Researcher: What surface of the target does the binder cover?

Modeller: A mostly helical patch on a bacterial tetratricopeptide repeat protein, where hydrophobic side chains lie among charged ones. The binder is a nanobody. All structures and outcomes here are computed predictions, unconfirmed by experiment.

Researcher: The target sequence is: MNFEAFTNSLSQAVPSKELSVYLQSLWYDGKGDWNKAHTIIQDMEDETGSWIHAYLHRKEGDKWNANYWYTRASKSMPHYDLEQEWEEIVKALL

The starting nanobody is: QVQLVESGGGLVQAGGSLRLSCAASGRTSSISTMAWFRQAPGKEREFVAAVTRRGRTNYADSVKGRFTISRDNAKNTVFLQMNSLKPEDTAVYYCAAREKFSLAVEEEDFDYWGQGTQVTVSS

The two are predicted to dock like this:
């Protein structure tokens, strides 16, 4: 699935079951369901899960918590906007 | 702290065209998405079109192919080009804006609203 197809799928009621758990989290976030996105990823302890977790906390404005998770993801908080970061994470995982 | 002002509404014959504008002022650097909604008399307000800061667009099915949303980030202005207008397009058109990034188009996801501009399409 390419990025355009992933973005177009947001018009559907649920994400494709073939998407990774990481991509399912980003799918719900793109659809505006922050709580579902966070629930899906909150127990993921790897660098990828930590990156999505950090992004979600940056989105809600919790910079301290976001920075904690960026550090666990071996990254720093971006200076570019959330739409660009969402796109970056999705493309990295497709 | 964001104000939205619509302009360009009016009376037009069916099959005609109108171009709506919405200028944002105030804390405009925080705006991620701008959108148009419309409300016909006695009906619920409905989504028409949205555009993100990066230019990603979304349209209601009822207006696809007839309406085009565009955005000038330097002027913090969103436009709605409405072609092939029908009497059922008659409504008050509202400009809306949101701070947090989302591709969702529900009314409750938008933080700021204009006063609306009347569009009337006569048969």
């Amino acid at each position: 699935m390419n990025f355009e197809a992933f973005t177009n799928s947001l018009s559907q009621a649920v994400p494709s079951k073939e998407l990774s758990v990481y991509l399912q989290s980003l799918w719900y976030d793109g659809k505006g369901d922050w709580n579902k996105a966070h629930t899906i990823i909150q127990d993921m302890e790897d660098e990828t899960g930590s990156w999505i977790h950090a992004y979600l906390h940056r989105k809600e404005g919790d910079k301290w918590n976001a920075n904690y998770w960026y550090t666990r993801a071996s990254k720093s908080m971006p200076h570019y906007d959330l739409e660009q970061e969402w796109e970056e994470i999705v493309k990295a995982l497709l | 702290q964001v104000q939205l002002v619509e302009s360009g509404g009016g009376l037009v014959q069916a099959g005609g065209s109108l171009r709506l504008s919405c200028a944002a002022s105030g804390r405009t650097s925080s705006i991620s998405t701008m959108a148009w909604f419309r409300q016909a008399p006695g009906k619920e307000r409905e989504f028409v079109a949205a555009v993100t800061r990066r230019g990603r667009t979304n349209y209601a099915d009822s207006v696809k192919g007839r309406f085009t949303i565009s955005r000038d980030n330097a002027k913090n202005t969103v436009f709605l080009q409405m072609n092939s207008l029908k009497p059922e397009d008659t409504a008050v058109y509202y400009c809306a804006a949101r701070e947090k990034f989302s591709l969702a188009v529900e009314e409750e996801d938008f933080d700021y609203w204009g006063q609306g501009t009347q569009v009337t399409v006569s048969s």

Numbering runs sequentially along each chain, without an antibody scheme. How do the two meet?

Modeller: In the binder's CDR2 loop, Thr52 hydrogen-bonds to target Glu83, and Arg56 forms salt bridges with target Glu83 and Glu87. In CDR3, Phe101 and Leu103 both rest against target Trp86. Each variant is compared with the template, the best binder so far.

Researcher: What comes of Arg53 to Lys with Arg54 to Met, in CDR2?

Modeller: The variant ranks better and becomes the template. Met54 keeps arginine's packing against target Glu83 and Gln84, trading a hydrogen bond to Gln84 for a backbone one to Glu83. Lys53 grazes target Asp81 and Glu83, where Arg53 grazes only Glu83. Neither substitution can be credited alone.

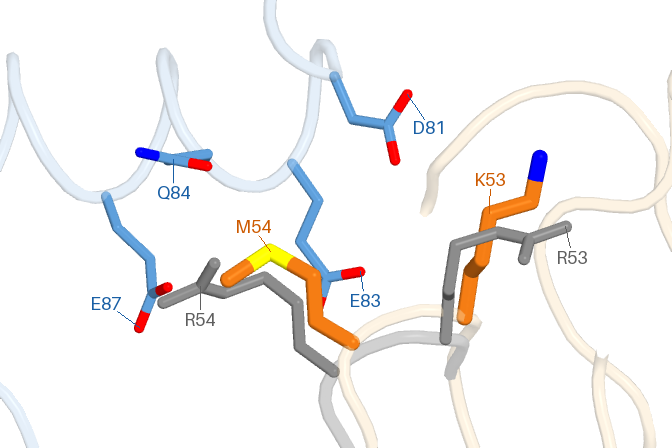
Binder Arg53 to Lys and Arg54 to Met, with old side chains gray, new ones orange, and target Asp81, Glu83, Gln84 and Glu87 blue. These views use one predicted model apiece and draw its polar contacts as dashes; only those that persist from model to model count as bonds in the text.

Researcher: And Met54 to Glu?

Modeller: It ranks far worse, so methionine stays. Met54 lies against target Glu83 and Gln84, whereas this variant has no reliable placement. Repulsion from the target's acidic Asp81, Glu83 and Glu87 is a plausible cause.

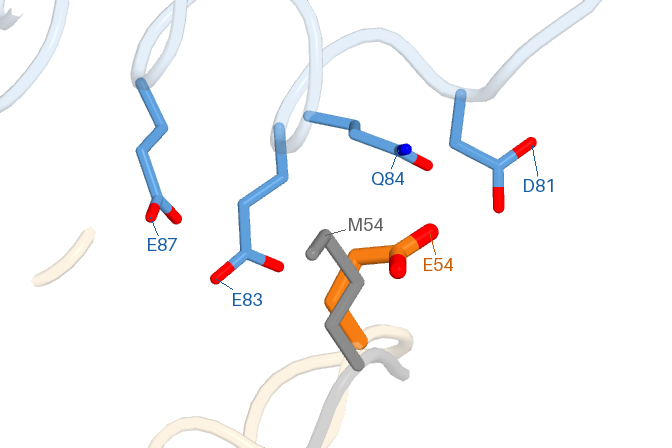
Binder Met54 to Glu, with target Asp81, Glu83, Gln84 and Glu87.

Researcher: What about Lys100 to Glu with Ala104 to Gly, in CDR3?

Modeller: The pair ranks about the same and is not kept. Glu100 settles against target Lys59, which Lys100 only brushes. Gly104 replaces alanine's faint contacts with a backbone hydrogen bond to target Gly30. These closer contacts bring no evident gain.

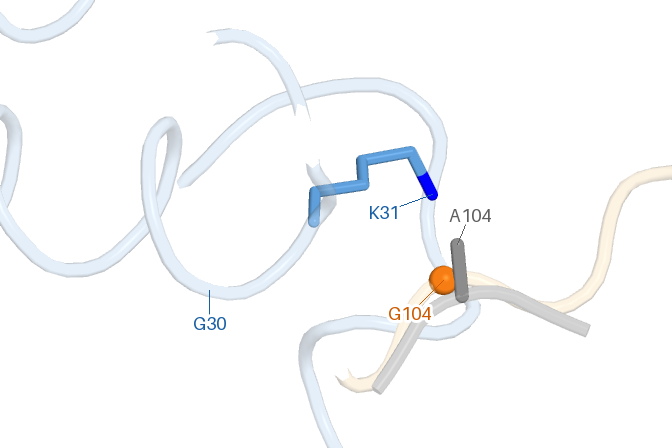
Binder Ala104 to Gly, with target Gly30 and Lys31.

Researcher: How does Leu103 to Tyr fare?

Modeller: Tyrosine ranks better and is carried forward. It preserves leucine's contacts with target Leu10 and Trp86 and the backbone bond to target Gly30, while adding a hydrogen bond to target Glu83. Contact with target Thr7 goes, as does binder Ser102's bond to Gly30. A ring with a polar tip seems suited to a hydrophobic patch bordered by an acid.

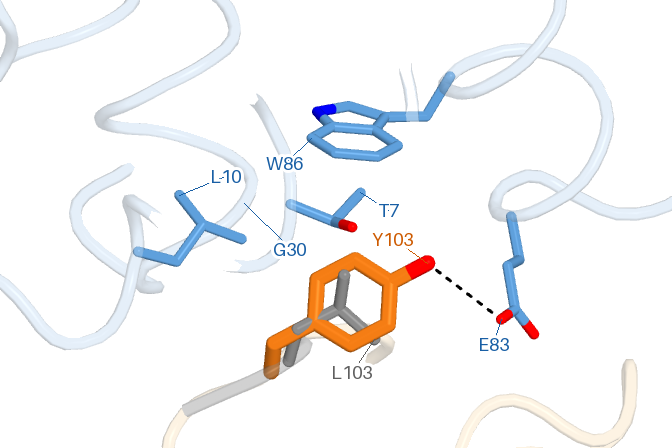
Binder Leu103 to Tyr, with target Leu10, Gly30, Glu83 and Trp86.

Researcher: Ser102 to Lys, together with Tyr103 to Leu?

Modeller: That ranks far worse, and the template stands. Lys102 meets target Gly32, where serine only skims the surface, and binder Phe101 gains contact with target Leu82. Leu103, however, gives up the hydrogen bond to target Glu83. That loss probably contributes, though lysine may also cost something.

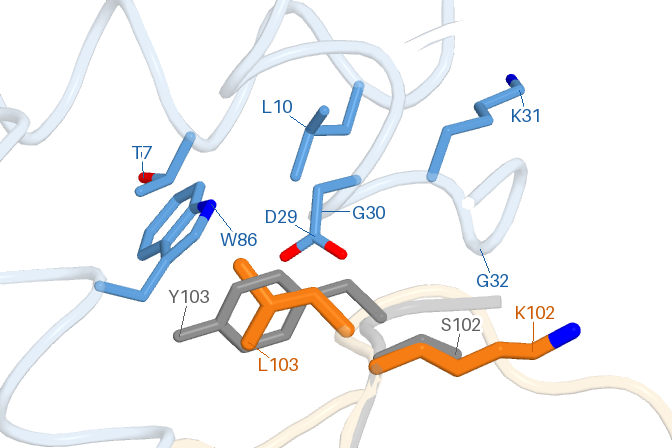
Binder Ser102 to Lys and Tyr103 to Leu, with target Leu10, Gly32 and Trp86.

Researcher: And Ser102 to Ile with Tyr103 to Ser?

Modeller: This pair ranks far worse and is dropped. No dependable complex emerges. Serine is presumably too short to cover target Leu10 and Trp86 as tyrosine does, but isoleucine's share is unknown.

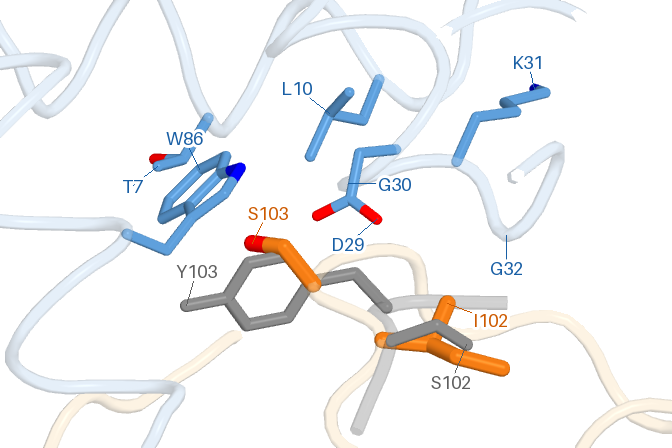
Binder Ser102 to Ile and Tyr103 to Ser, with target Leu10, Gly32 and Trp86.

Researcher: What does Phe101 to His do?

Modeller: Histidine ranks far worse, so phenylalanine remains. Phe101 presses against target Glu83 and Trp86 and makes a backbone hydrogen bond to target Lys59. With histidine, the binder's position becomes uncertain, suggesting that a smaller, more polar ring fills this site poorly.

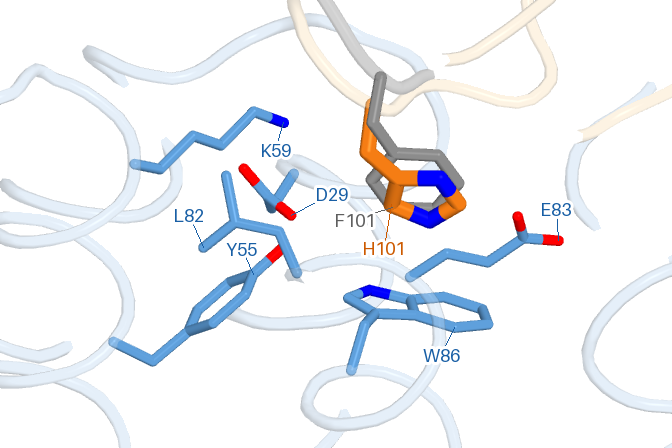
Binder Phe101 to His, with target Lys59, Leu82, Glu83 and Trp86.

Researcher: Lys53 to Ser with Phe101 to Arg?

Modeller: The variant ranks far worse and is set aside. It removes both the template's salt bridge from Lys53 to target Asp81 and the ring against target Trp86. Either loss could explain why the prediction settles on no clear arrangement.

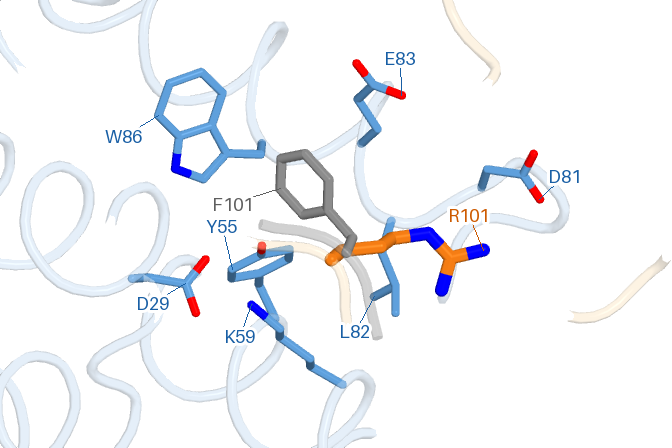
Binder Phe101 to Arg, laid onto the template's pose, with target Asp81, Glu83 and Trp86.

Researcher: How about Thr52 to Val with Tyr103 to Leu?

Modeller: Together they rank far worse, and neither is kept. Both old side chains hydrogen-bond to target Glu83, and neither replacement has a hydroxyl. The carboxylate may be left short of partners, although there is no trustworthy structure to confirm it.

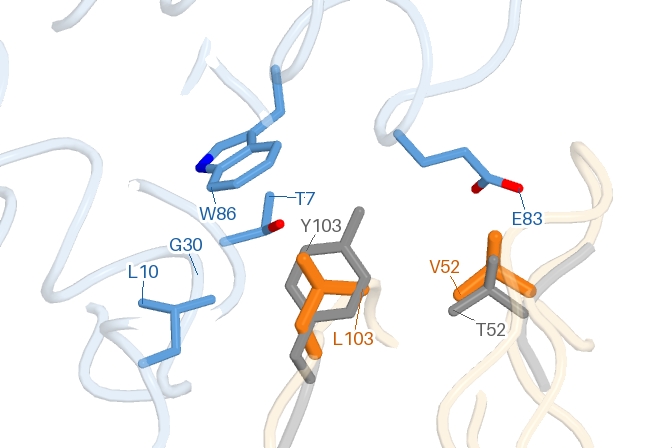
Binder Thr52 to Val and Tyr103 to Leu, with target Leu10, Glu83 and Trp86.

Researcher: And Phe101 to Leu?

Modeller: It ranks far worse, leaving the template unchanged. The binder cannot be placed with confidence. Leucine is hydrophobic too, so the fit against target Glu83 and Trp86 probably depends on phenylalanine's size and flat shape.

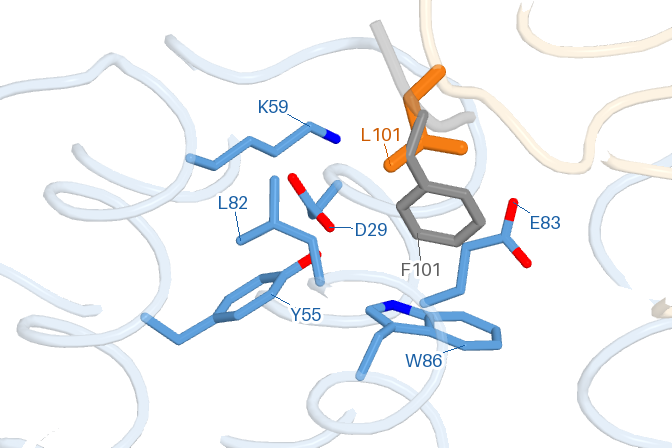
Binder Phe101 to Leu, with target Tyr55, Leu82, Glu83 and Trp86.

Researcher: What happens with Tyr103 to Lys?

Modeller: Lysine ranks far worse and is discarded. No convincing binding mode appears. A positive charge near the target's acids apparently cannot replace a ring that covers target Leu10 and Trp86.

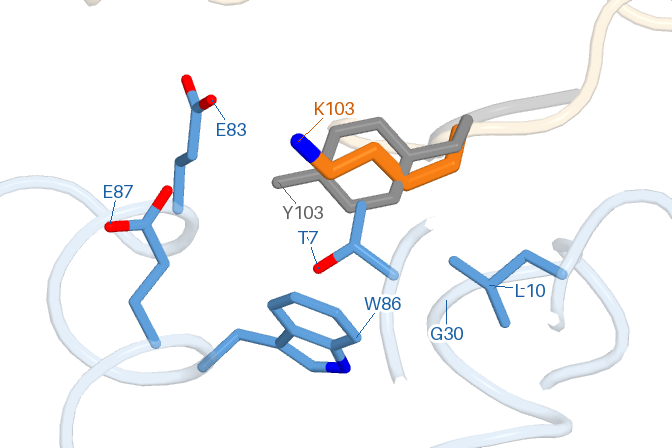
Binder Tyr103 to Lys, with target Leu10, Glu83, Trp86 and Glu87.

Researcher: Thr52 to Ile with Phe101 to Tyr?

Modeller: This ranks far worse and goes no further. The interface is unresolved. Isoleucine cannot make threonine's hydrogen bond to target Glu83, and tyrosine's extra hydroxyl might crowd the site by target Trp86, but the two effects cannot be separated.

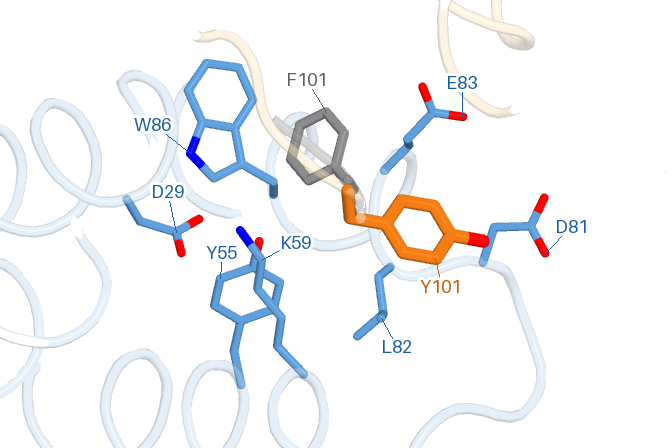
Binder Phe101 to Tyr, with target Tyr55, Leu82, Glu83 and Trp86.

Researcher: What about Arg56 to Ser with Phe101 to Lys?

Modeller: The combination ranks far worse, so the template holds. Arg56 ordinarily leans on target Phe3 and pairs with target Glu87, both probably beyond serine's reach. The ring at binder position 101 goes too, and with no credible complex, the blame cannot be divided.

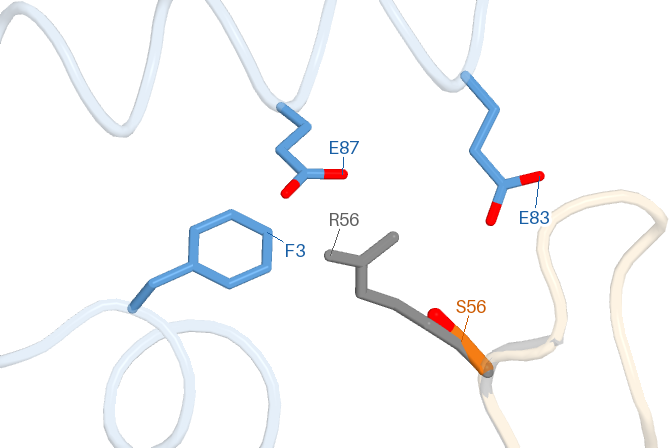
Binder Arg56 to Ser, laid onto the template's pose, with target Phe3, Glu83 and Glu87.

Researcher: And Phe101 to Asn with Tyr103 to Val?

Modeller: These rank far worse and are left behind. Both rings that meet target Trp86 give way to smaller side chains, which likely explains why the binder finds no definite seat.

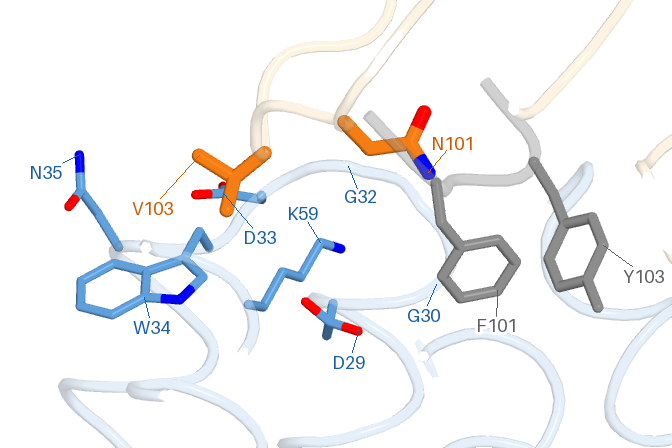
Binder Phe101 to Asn and Tyr103 to Val, laid onto the template's pose, with target Asp29, Gly30 and Lys59.

Researcher: How does Tyr103 to Pro fare?

Modeller: Proline ranks far worse, and tyrosine stays. The predicted placement is unreliable. Besides removing the aromatic ring and hydroxyl, proline constrains the loop and lacks an amide hydrogen, so it may disrupt the backbone bond to target Gly30.

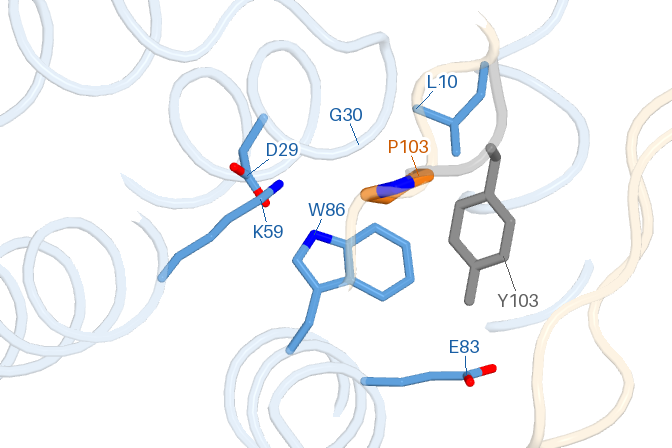
Binder Tyr103 to Pro, with target Leu10, Gly30, Glu83 and Trp86.

Researcher: What does Ser102 to His do?

Modeller: It ranks better, giving a new template. Serine only skims target Asp29 through Gly32, while histidine lies against Gly32. Binder Phe101 also gains packing with target Leu82, and binder Tyr103 with target Glu83. Glycine may leave room for a flat ring that helps seat the whole loop.

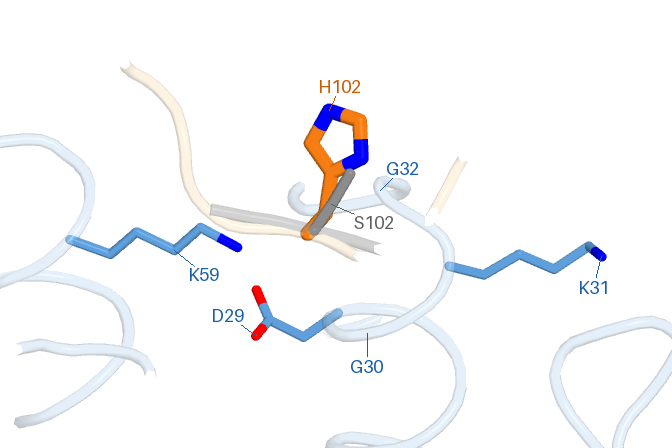
Binder Ser102 to His, with target Asp29, Gly30, Lys31 and Gly32.

Researcher: And Tyr103 to Arg?

Modeller: Arginine ranks far worse and is not adopted. It still reaches target Leu10 and Trp86, but exchanges the hydrogen bond to target Glu83 for a salt bridge with target Glu87. Meanwhile binder Arg56 leaves target Phe3 and approaches the like-charged target Lys91, and binder Phe101 loses target Leu82. The new bridge seems not to repay that disturbance.

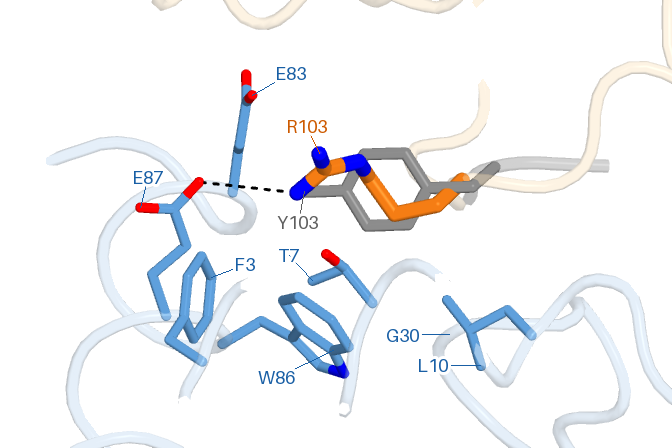
Binder Tyr103 to Arg, with target Phe3, Glu83, Trp86 and Glu87.

Researcher: Lys100 to Glu with Asp109 to Ala, both in CDR3?

Modeller: The pair ranks better, and both enter the template. Glu100 rests against target Lys59, which lysine hardly reaches, and the opposite charges may help. Yet Glu100 alongside Gly104 brings no gain, and neither residue at binder position 109 touches the target steadily. The contacts do not fully explain this result.

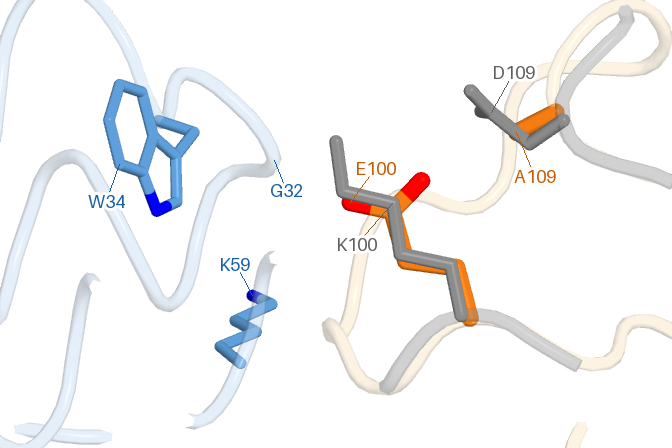
Binder Lys100 to Glu and Asp109 to Ala, with target Gly32, Trp34 and Lys59.

Researcher: What about Tyr103 to Gln?

Modeller: It ranks far worse, so tyrosine is retained. Glutamine keeps contact with target Leu10 and the backbone bond to target Gly30, but loses target Trp86 and Glu83, while binder Phe101 parts from target Leu82. A polar tip without the ring appears insufficient.

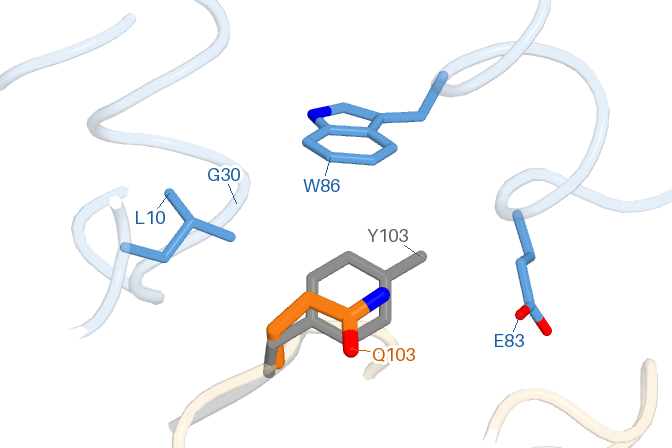
Binder Tyr103 to Gln, with target Leu10, Gly30, Glu83 and Trp86.

Researcher: Which design is best overall?

Modeller: The one carrying Arg53 to Lys, Arg54 to Met, Lys100 to Glu, Ser102 to His, Leu103 to Tyr and Asp109 to Ala. It ranks far better than the start, with a confidently predicted interface. Its sequence is: QVQLVESGGGLVQAGGSLRLSCAASGRTSSISTMAWFRQAPGKEREFVAAVTKMGRTNYADSVKGRFTISRDNAKNTVFLQMNSLKPEDTAVYYCAAREEFHYAVEEEAFDYWGQGTQVTVSS

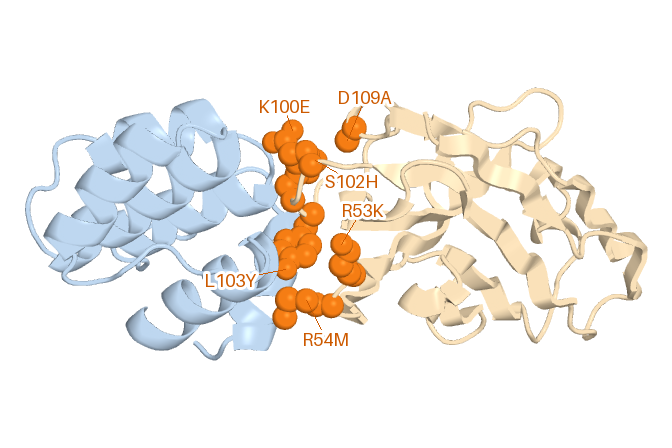
The final complex, with the target pale blue, the binder pale orange and side chains that differ from the start as orange spheres.

Researcher: So what does this target want from a binder?

Modeller: The predictions favor two aromatic side chains against target Trp86: phenylalanine at binder position 101 and tyrosine at 103, with backbone bonds to target Lys59 and Gly30 respectively. They also favor hydrogen-bond partners around target Glu83, supplied by binder Thr52, Tyr103 and the backbone contact at Met54, and histidine at 102 against target Gly32. In the best design, binder Arg56 pairs with target Glu87 and binder Glu100 meets target Lys59, though no variant isolates either.

The predictions disfavor glutamate at binder position 54, histidine or leucine at 101, and lysine, arginine, glutamine or proline at 103. Here an added contact, even a salt bridge, is not expected to make up for losing either ring.